Side-chain replacements in a nanobody against GreA

Target, the bacterial transcription elongation factor GreA: MPQYLSEEGLEQCKQELEELKLKRQETAKRLEEAKALGDLSENQEYSSAREAQAFNEGKILELEQLLREATVIDKNHRSSVARIGSTIEVRANGKTQSFTIVGSEEANPATGKISNESPLGKSFLDRKAGDKVEVETPGGKVVYTIVTIK

Starting nanobody (numbered sequentially, not by an antibody scheme): QVQLVESGGGLVQPGGSLRLSCAASGFTGFFARVKTMGWFRQAPGQGLEAVAAIDVTSGSTYYADSVKGRFTISRDNSKNTLYLQMNSLRAEDTAVYYCAADLTRGPLNELLVHYWGQGTLVTVSS

Predicted complex (target, then binder):
Amino acid sequence: MPQYLSEEGLEQCKQELEELKLKRQETAKRLEEAKALGDLSENQEYSSAREAQAFNEGKILELEQLLREATVIDKNHRSSVARIGSTIEVRANGKTQSFTIVGSEEANPATGKISNESPLGKSFLDRKAGDKVEVETPGGKVVYTIVTIK
Amino acid sequence: QVQLVESGGGLVQPGGSLRLSCAASGFTGFFARVKTMGWFRQAPGQGLEAVAAIDVTSGSTYYADSVKGRFTISRDNSKNTLYLQMNSLRAEDTAVYYCAADLTRGPLNELLVHYWGQGTLVTVSS
């Protein structure tokens, strides 16, 4: 499952990660102090400090993975007009697919790279999210709705 | 302006042969940019099917499984003409045949074709 974060959610994750990294130093100090106690009873402070470290390190790894894999939702993109190099998400008949508009020499339909000079590629240029685009072929018309432009 | 004009369609009996031609015009500089040419067909009530394609530089050809061994695509570089030789025709080959030209290499995709012809009807019937 893709994980999505708002810009605010991303910043909150970064802050939590920073706090956990600072707590890493505190936990390491607790472990060092617990080792200095020696014997007499089971070392409950050492066990507790080890558990705290394991939990802290586990959260750090979890947050680091989230930050690496999360998709940031951009609510304020100012250039939403499709250009060469744009990746667009489109919908037709309830199905979503993506195209990247490239020059004809770099086109590769199998990877979603379409020529800016093809009928489909031309139809997307200078369009905005929400626009409907009609492509006519001898086999009929296909209508796409542009969902996003990146 | 590139224009593609098909000819050679008509009525033929099963087992017969036809040769389709696609004359290309308006290639002042545009022909150097065309990478792939080929043929699509549309049977009544069906979508477009890519039938055959040829890389205009290497001469490599591609065929739909339904026509392999029966159809041969070729090109005459000196006349800017694309051909489709259709042998051992069957009723299922009945369709409007369209010439197509593409500025990219690889398999033809009907949504990405740069230039289309007007089509020529082939009817295979007793």

Every structure and outcome here was computed rather than measured, with each effect inferred by comparing predicted interfaces.

Trial 1. H114D replaced a CDR3 histidine that rested against the target's Glu117 and Ser118. Binding was predicted to be looser than for the starting design, which served as the current lead. The variant could not be placed reliably on the target. Aspartate would have brought a negative charge close to Glu117, so repulsion was a plausible cause, along with the loss of the ring's packing surface.

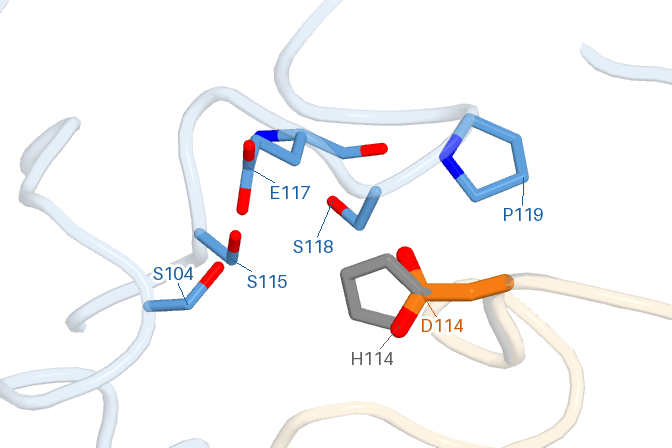
H114D with the old side chain in gray, the new one in orange and target residues, including Glu117 and Ser118, in blue. Here and below, any dashes link polar atoms that lie close in one sampled model; the text counts only contacts that most of the models share.

Trial 2. T104W put tryptophan in place of a CDR3 threonine that lay against Ala107 in a target loop. After this replacement, the modelled binder held the target more loosely than the current lead did. Its position was too uncertain to assign contacts, but the large indole ring may have been hard to fit where a small side chain had met the loop.

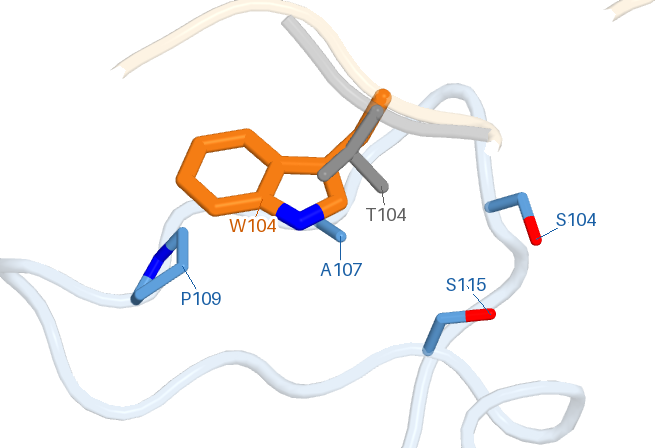
T104W shown with target Ser104, Ala107, Pro109 and Ser115.

Trial 3. L103S shortened a CDR3 leucine that packed against the target's Glu117. The replacement was expected to lower affinity relative to the current lead, and no dependable binding geometry emerged. Although glutamate ends in a charge, its methylene groups offer a nonpolar surface, which leucine probably covered better than a small, polar serine could.

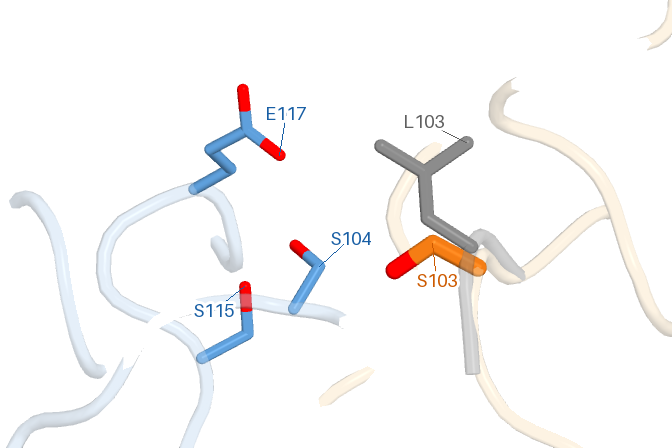
L103S beside target Ser104, Ser115 and Glu117.

Trial 4. L103N exchanged the same leucine, the neighbor of target Glu117, for asparagine. This hurt predicted binding compared with the current lead, and the new contacts could not be established. Asparagine is much closer to leucine in size than serine is, so the two results together suggested that nonpolar character mattered here, beyond simply filling space.

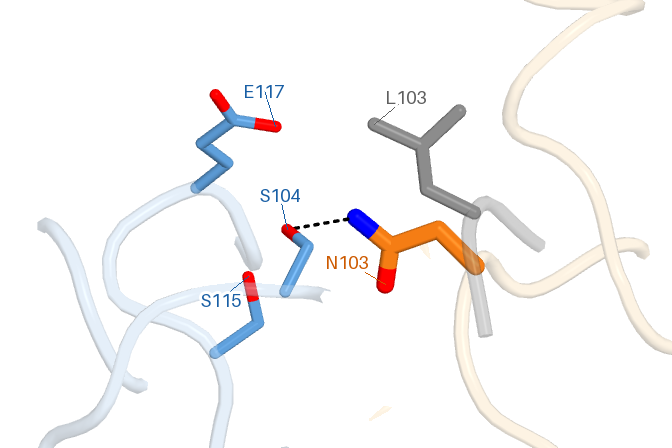
L103N with Ser104, Ser115 and Glu117 of the target.

Trial 5. H114E placed glutamate at the CDR3 position where histidine met the target's Glu117 and Ser118. Against the current lead, the prediction classed it as affinity-reducing. The complex had no trustworthy arrangement. Glutamate reaches farther than aspartate but carries the same charge, and both results were consistent with an acid being poorly tolerated beside Glu117.

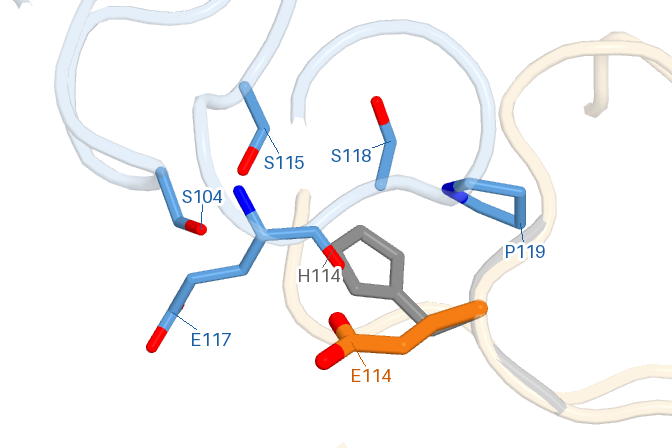
H114E near target Ser115, Glu117, Ser118 and Pro119.

Trial 6. L111G removed the side chain of a CDR3 leucine that touched Val142 in a target strand. The variant was computed to bind more loosely than the current lead, and its placement remained uncertain. Glycine offers no side chain to bury against valine and also makes the backbone more flexible, either of which could have made the bound loop less favorable.

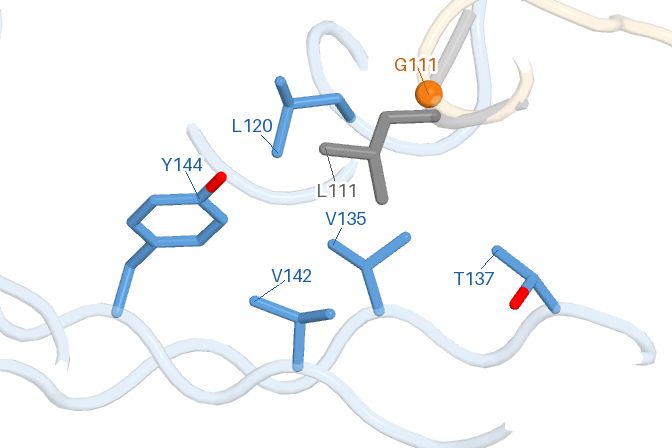
L111G among target Leu120, Val135, Thr137, Val142 and Tyr144.

Trial 7. K35H replaced the CDR1 lysine that formed a salt bridge with Glu105 in a target helix. With histidine there, the binder's predicted hold was weaker than that of the current lead. No reliable contacts could be read from the model. Histidine is shorter than lysine and mostly uncharged at neutral pH, so it probably could not maintain the ion pair.

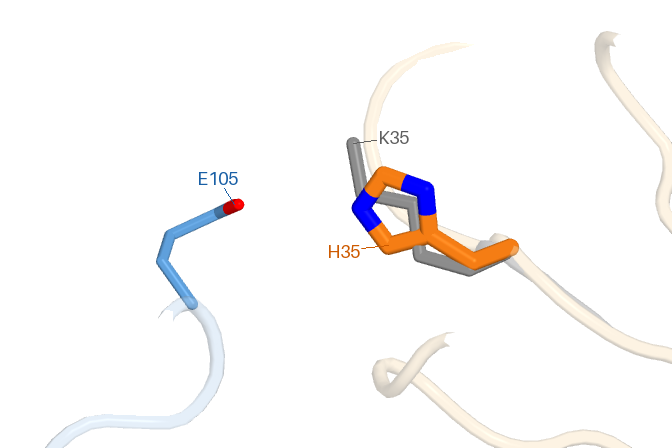
K35H next to target Glu105.

Trial 8. L103N and E110Q changed two CDR3 residues together: the leucine lying against target Glu117 and a glutamate that only grazed target Thr137. The pair was expected to reduce affinity below that of the current lead, and the binding geometry was unresolved. L103N had already been unfavorable alone and might have accounted for the result, leaving the effect of E110Q unknown.

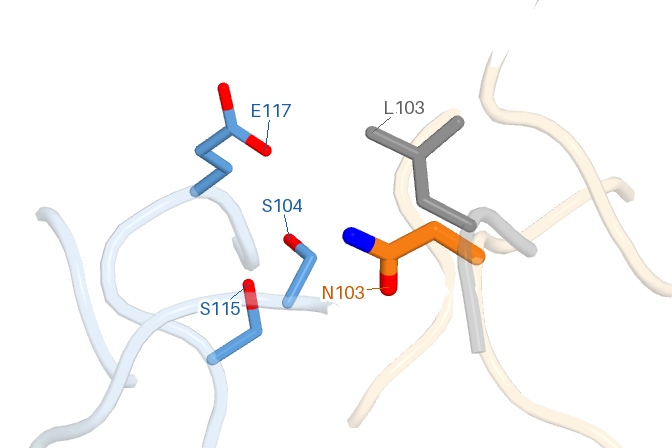
L103N, one of the paired replacements, with target Ser104, Ser115 and Glu117.

Trial 9. E110H changed only the CDR3 glutamate that brushed the target's Thr137. Modelled binding suffered relative to the current lead, which remained the starting design. The variant had no well-defined position on the target, and the glutamate's faint contact did not explain the loss.

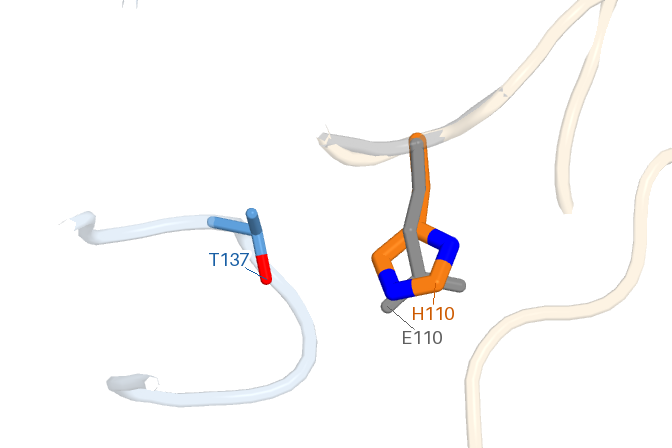
E110H alongside target Thr137.

Trial 10. N109I introduced isoleucine at a CDR3 position where asparagine had made no consistent contact with the target. The prediction marked it as affinity-enhancing, and the variant became the current lead. Ile109 packed against the target's loop residue Pro109. Elsewhere, binder Arg33 gained contact with target Gln3, and binder Glu110 now packed against and hydrogen-bonded to target Thr137. A branched hydrocarbon suits proline's nonpolar ring, and this added anchor may have helped the other residues settle against the target.

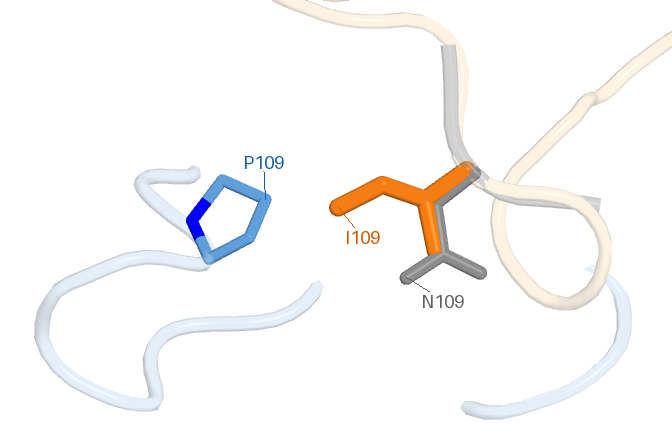
N109I shown with the target's Pro109.

Trial 11. L112T, made with Ile109 retained, replaced a CDR3 leucine that contacted the target's Pro109, Ile114 and Leu120. Binding was predicted to be tighter than for the current lead, and the variant took its place. Thr112 kept only the contact with Pro109. The contacts did not explain the improvement, since the smaller, more polar residue touched less of this hydrophobic patch.

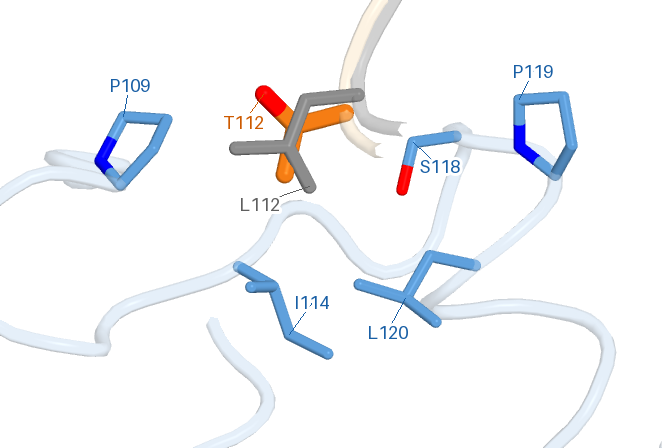
L112T among target Pro109, Ile114, Ser118, Pro119 and Leu120.

Trial 12. R33Y replaced the CDR1 arginine that leaned on the target's Gln3 and formed a salt bridge with its Glu117. After this replacement, the modelled binder held on far more loosely than the current lead did, with no credible docked arrangement. Tyrosine can pack and donate a hydrogen bond, but it has no positive charge, so losing the pairing with Glu117 was a likely cause.

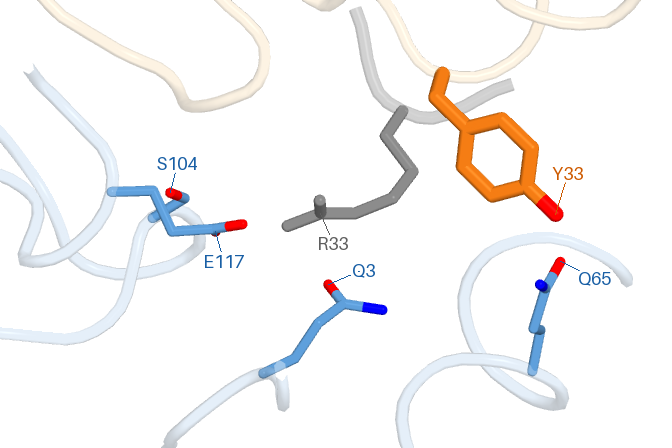
R33Y with target Gln3, Gln65, Ser104 and Glu117.

Trial 13. L111Q put glutamine in place of the CDR3 leucine that sat against target Val142. It was expected to lower affinity compared with the current lead. Gln111 made only glancing contact with the target's Leu120, Val135, Thr137, Val142 and Tyr144, and binder Thr57 in CDR2 lost its packing against target Phe55. A polar amide seemed a poor match for these largely nonpolar surroundings. Together with the glycine result, this pointed to a need for hydrophobic bulk.

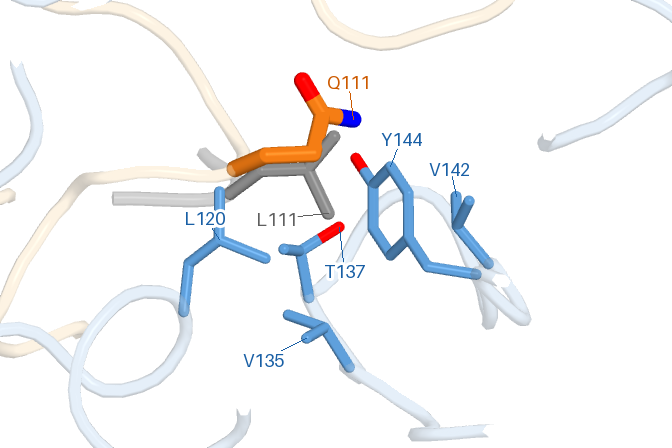
L111Q with Leu120, Val135, Thr137, Val142 and Tyr144 of the target.

Trial 14. T112V exchanged the CDR3 threonine touching target Pro109 for valine, which has nearly the same shape with a methyl in place of the hydroxyl. This badly hurt predicted binding relative to the current lead, and the binder could not be positioned with confidence. The contacts gave no explanation. No hydrogen bond from the threonine to the target had been seen, although a role for its hydroxyl in shaping the loop remained possible.

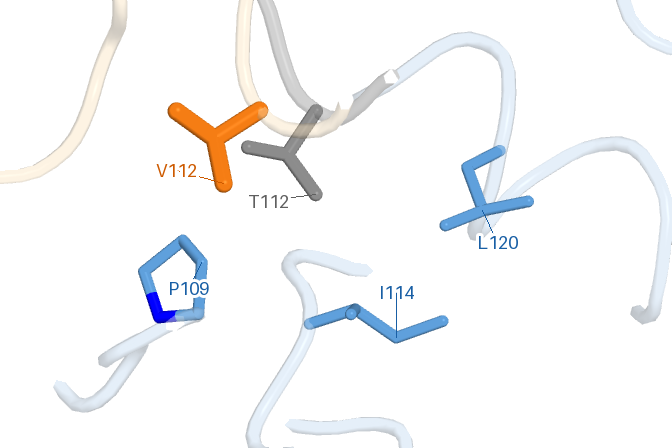
T112V beside target Pro109, Ile114 and Leu120.

Trial 15. K35S shortened the CDR1 lysine, which in the current lead formed salt bridges with both Glu62 and Glu105 of the target. The computed effect was strongly affinity-reducing, and the model gave no dependable view of the complex. Serine has neither the reach nor the charge to link these two helical glutamates. As with histidine, the result suggested that the site favored a long, positively charged side chain.

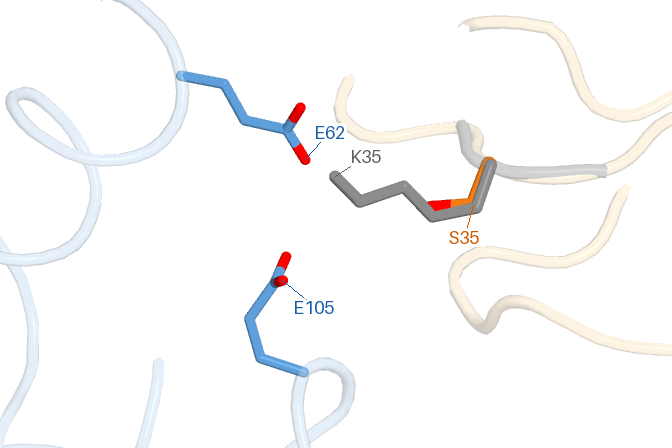
K35S near target Glu62 and Glu105.

Trial 16. T104N and T112F replaced two CDR3 threonines, the first resting against the target's Ser104 and Ala107 and the second against its Pro109. The variant was predicted to bind more tightly than the current lead, and both replacements were kept. Asn104 retained only the Ala107 contact, while Phe112 reached target Phe99, Pro109, Ile114 and Leu120. Binder Arg33 also gained a hydrogen bond to target Ser104, and binder His114 gained packing against target Ser115. The aromatic ring plausibly filled the hydrophobic patch well, but neither replacement was tried alone, so the gain could be assigned only to the pair.

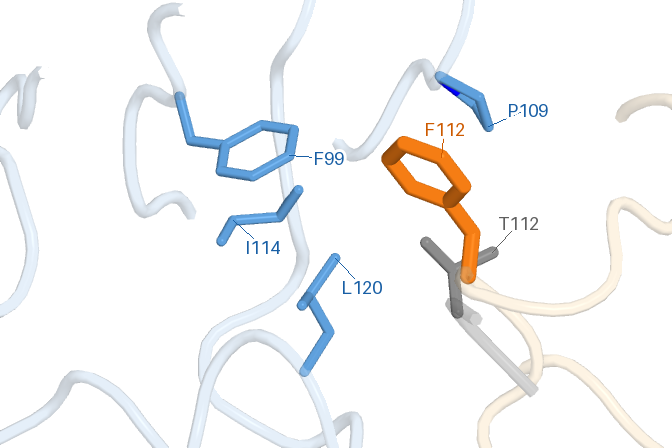
T112F, one of the paired replacements, with target Phe99, Pro109, Ile114 and Leu120.

The best design overall came from trial 16 and differed from the start by T104N, N109I and L112F, all in CDR3. Its interface was modelled with confidence, and its predicted binding was far better than that of the starting design.

Final sequence: QVQLVESGGGLVQPGGSLRLSCAASGFTGFFARVKTMGWFRQAPGQGLEAVAAIDVTSGSTYYADSVKGRFTISRDNSKNTLYLQMNSLRAEDTAVYYCAADLNRGPLIELFVHYWGQGTLVTVSS

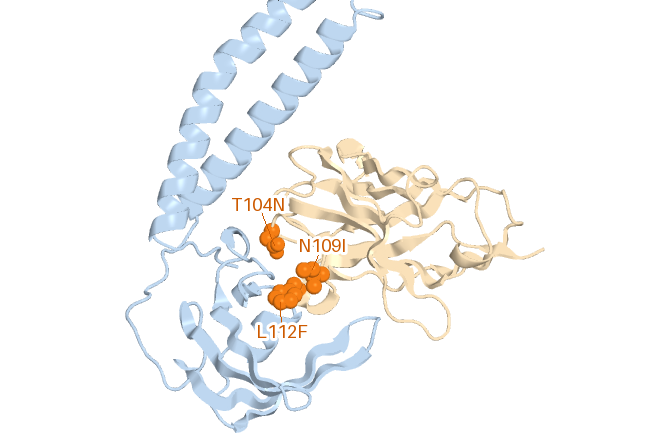
The whole final complex, with the target in pale blue, the binder in pale orange and the side chains that differ from the start as orange spheres.

Taken together, the predictions favored a binder that met GreA's glutamates with long, positive side chains in CDR1: Arg33 for target Glu117, and Lys35 for target Glu62 and Glu105. Beside Glu117, they also preferred binder Leu103 to polar serine or asparagine, and binder His114 to either acid.

On the target's nonpolar surface, they favored hydrophobic CDR3 residues, with Ile109 against target Pro109 and Leu111 against target Val142. The best combination also had Phe112 on the patch around target Phe99 and a compact Asn104 beside target Ala107. Binder position 112 followed no simple rule of size or hydrophobicity, since threonine outranked both leucine and valine. Binder Glu110, preferred to histidine, ended up hydrogen-bonded to target Thr137 and the backbone of Gly139. Framework residues Leu48, Tyr98 and Trp116 packed around target Pro138 but were never varied.

The predictions argued against removing either CDR1 charge, placing an acid at binder position 114, putting tryptophan at 104 or valine at 112, and trading the leucines at 103 and 111 for small or polar residues.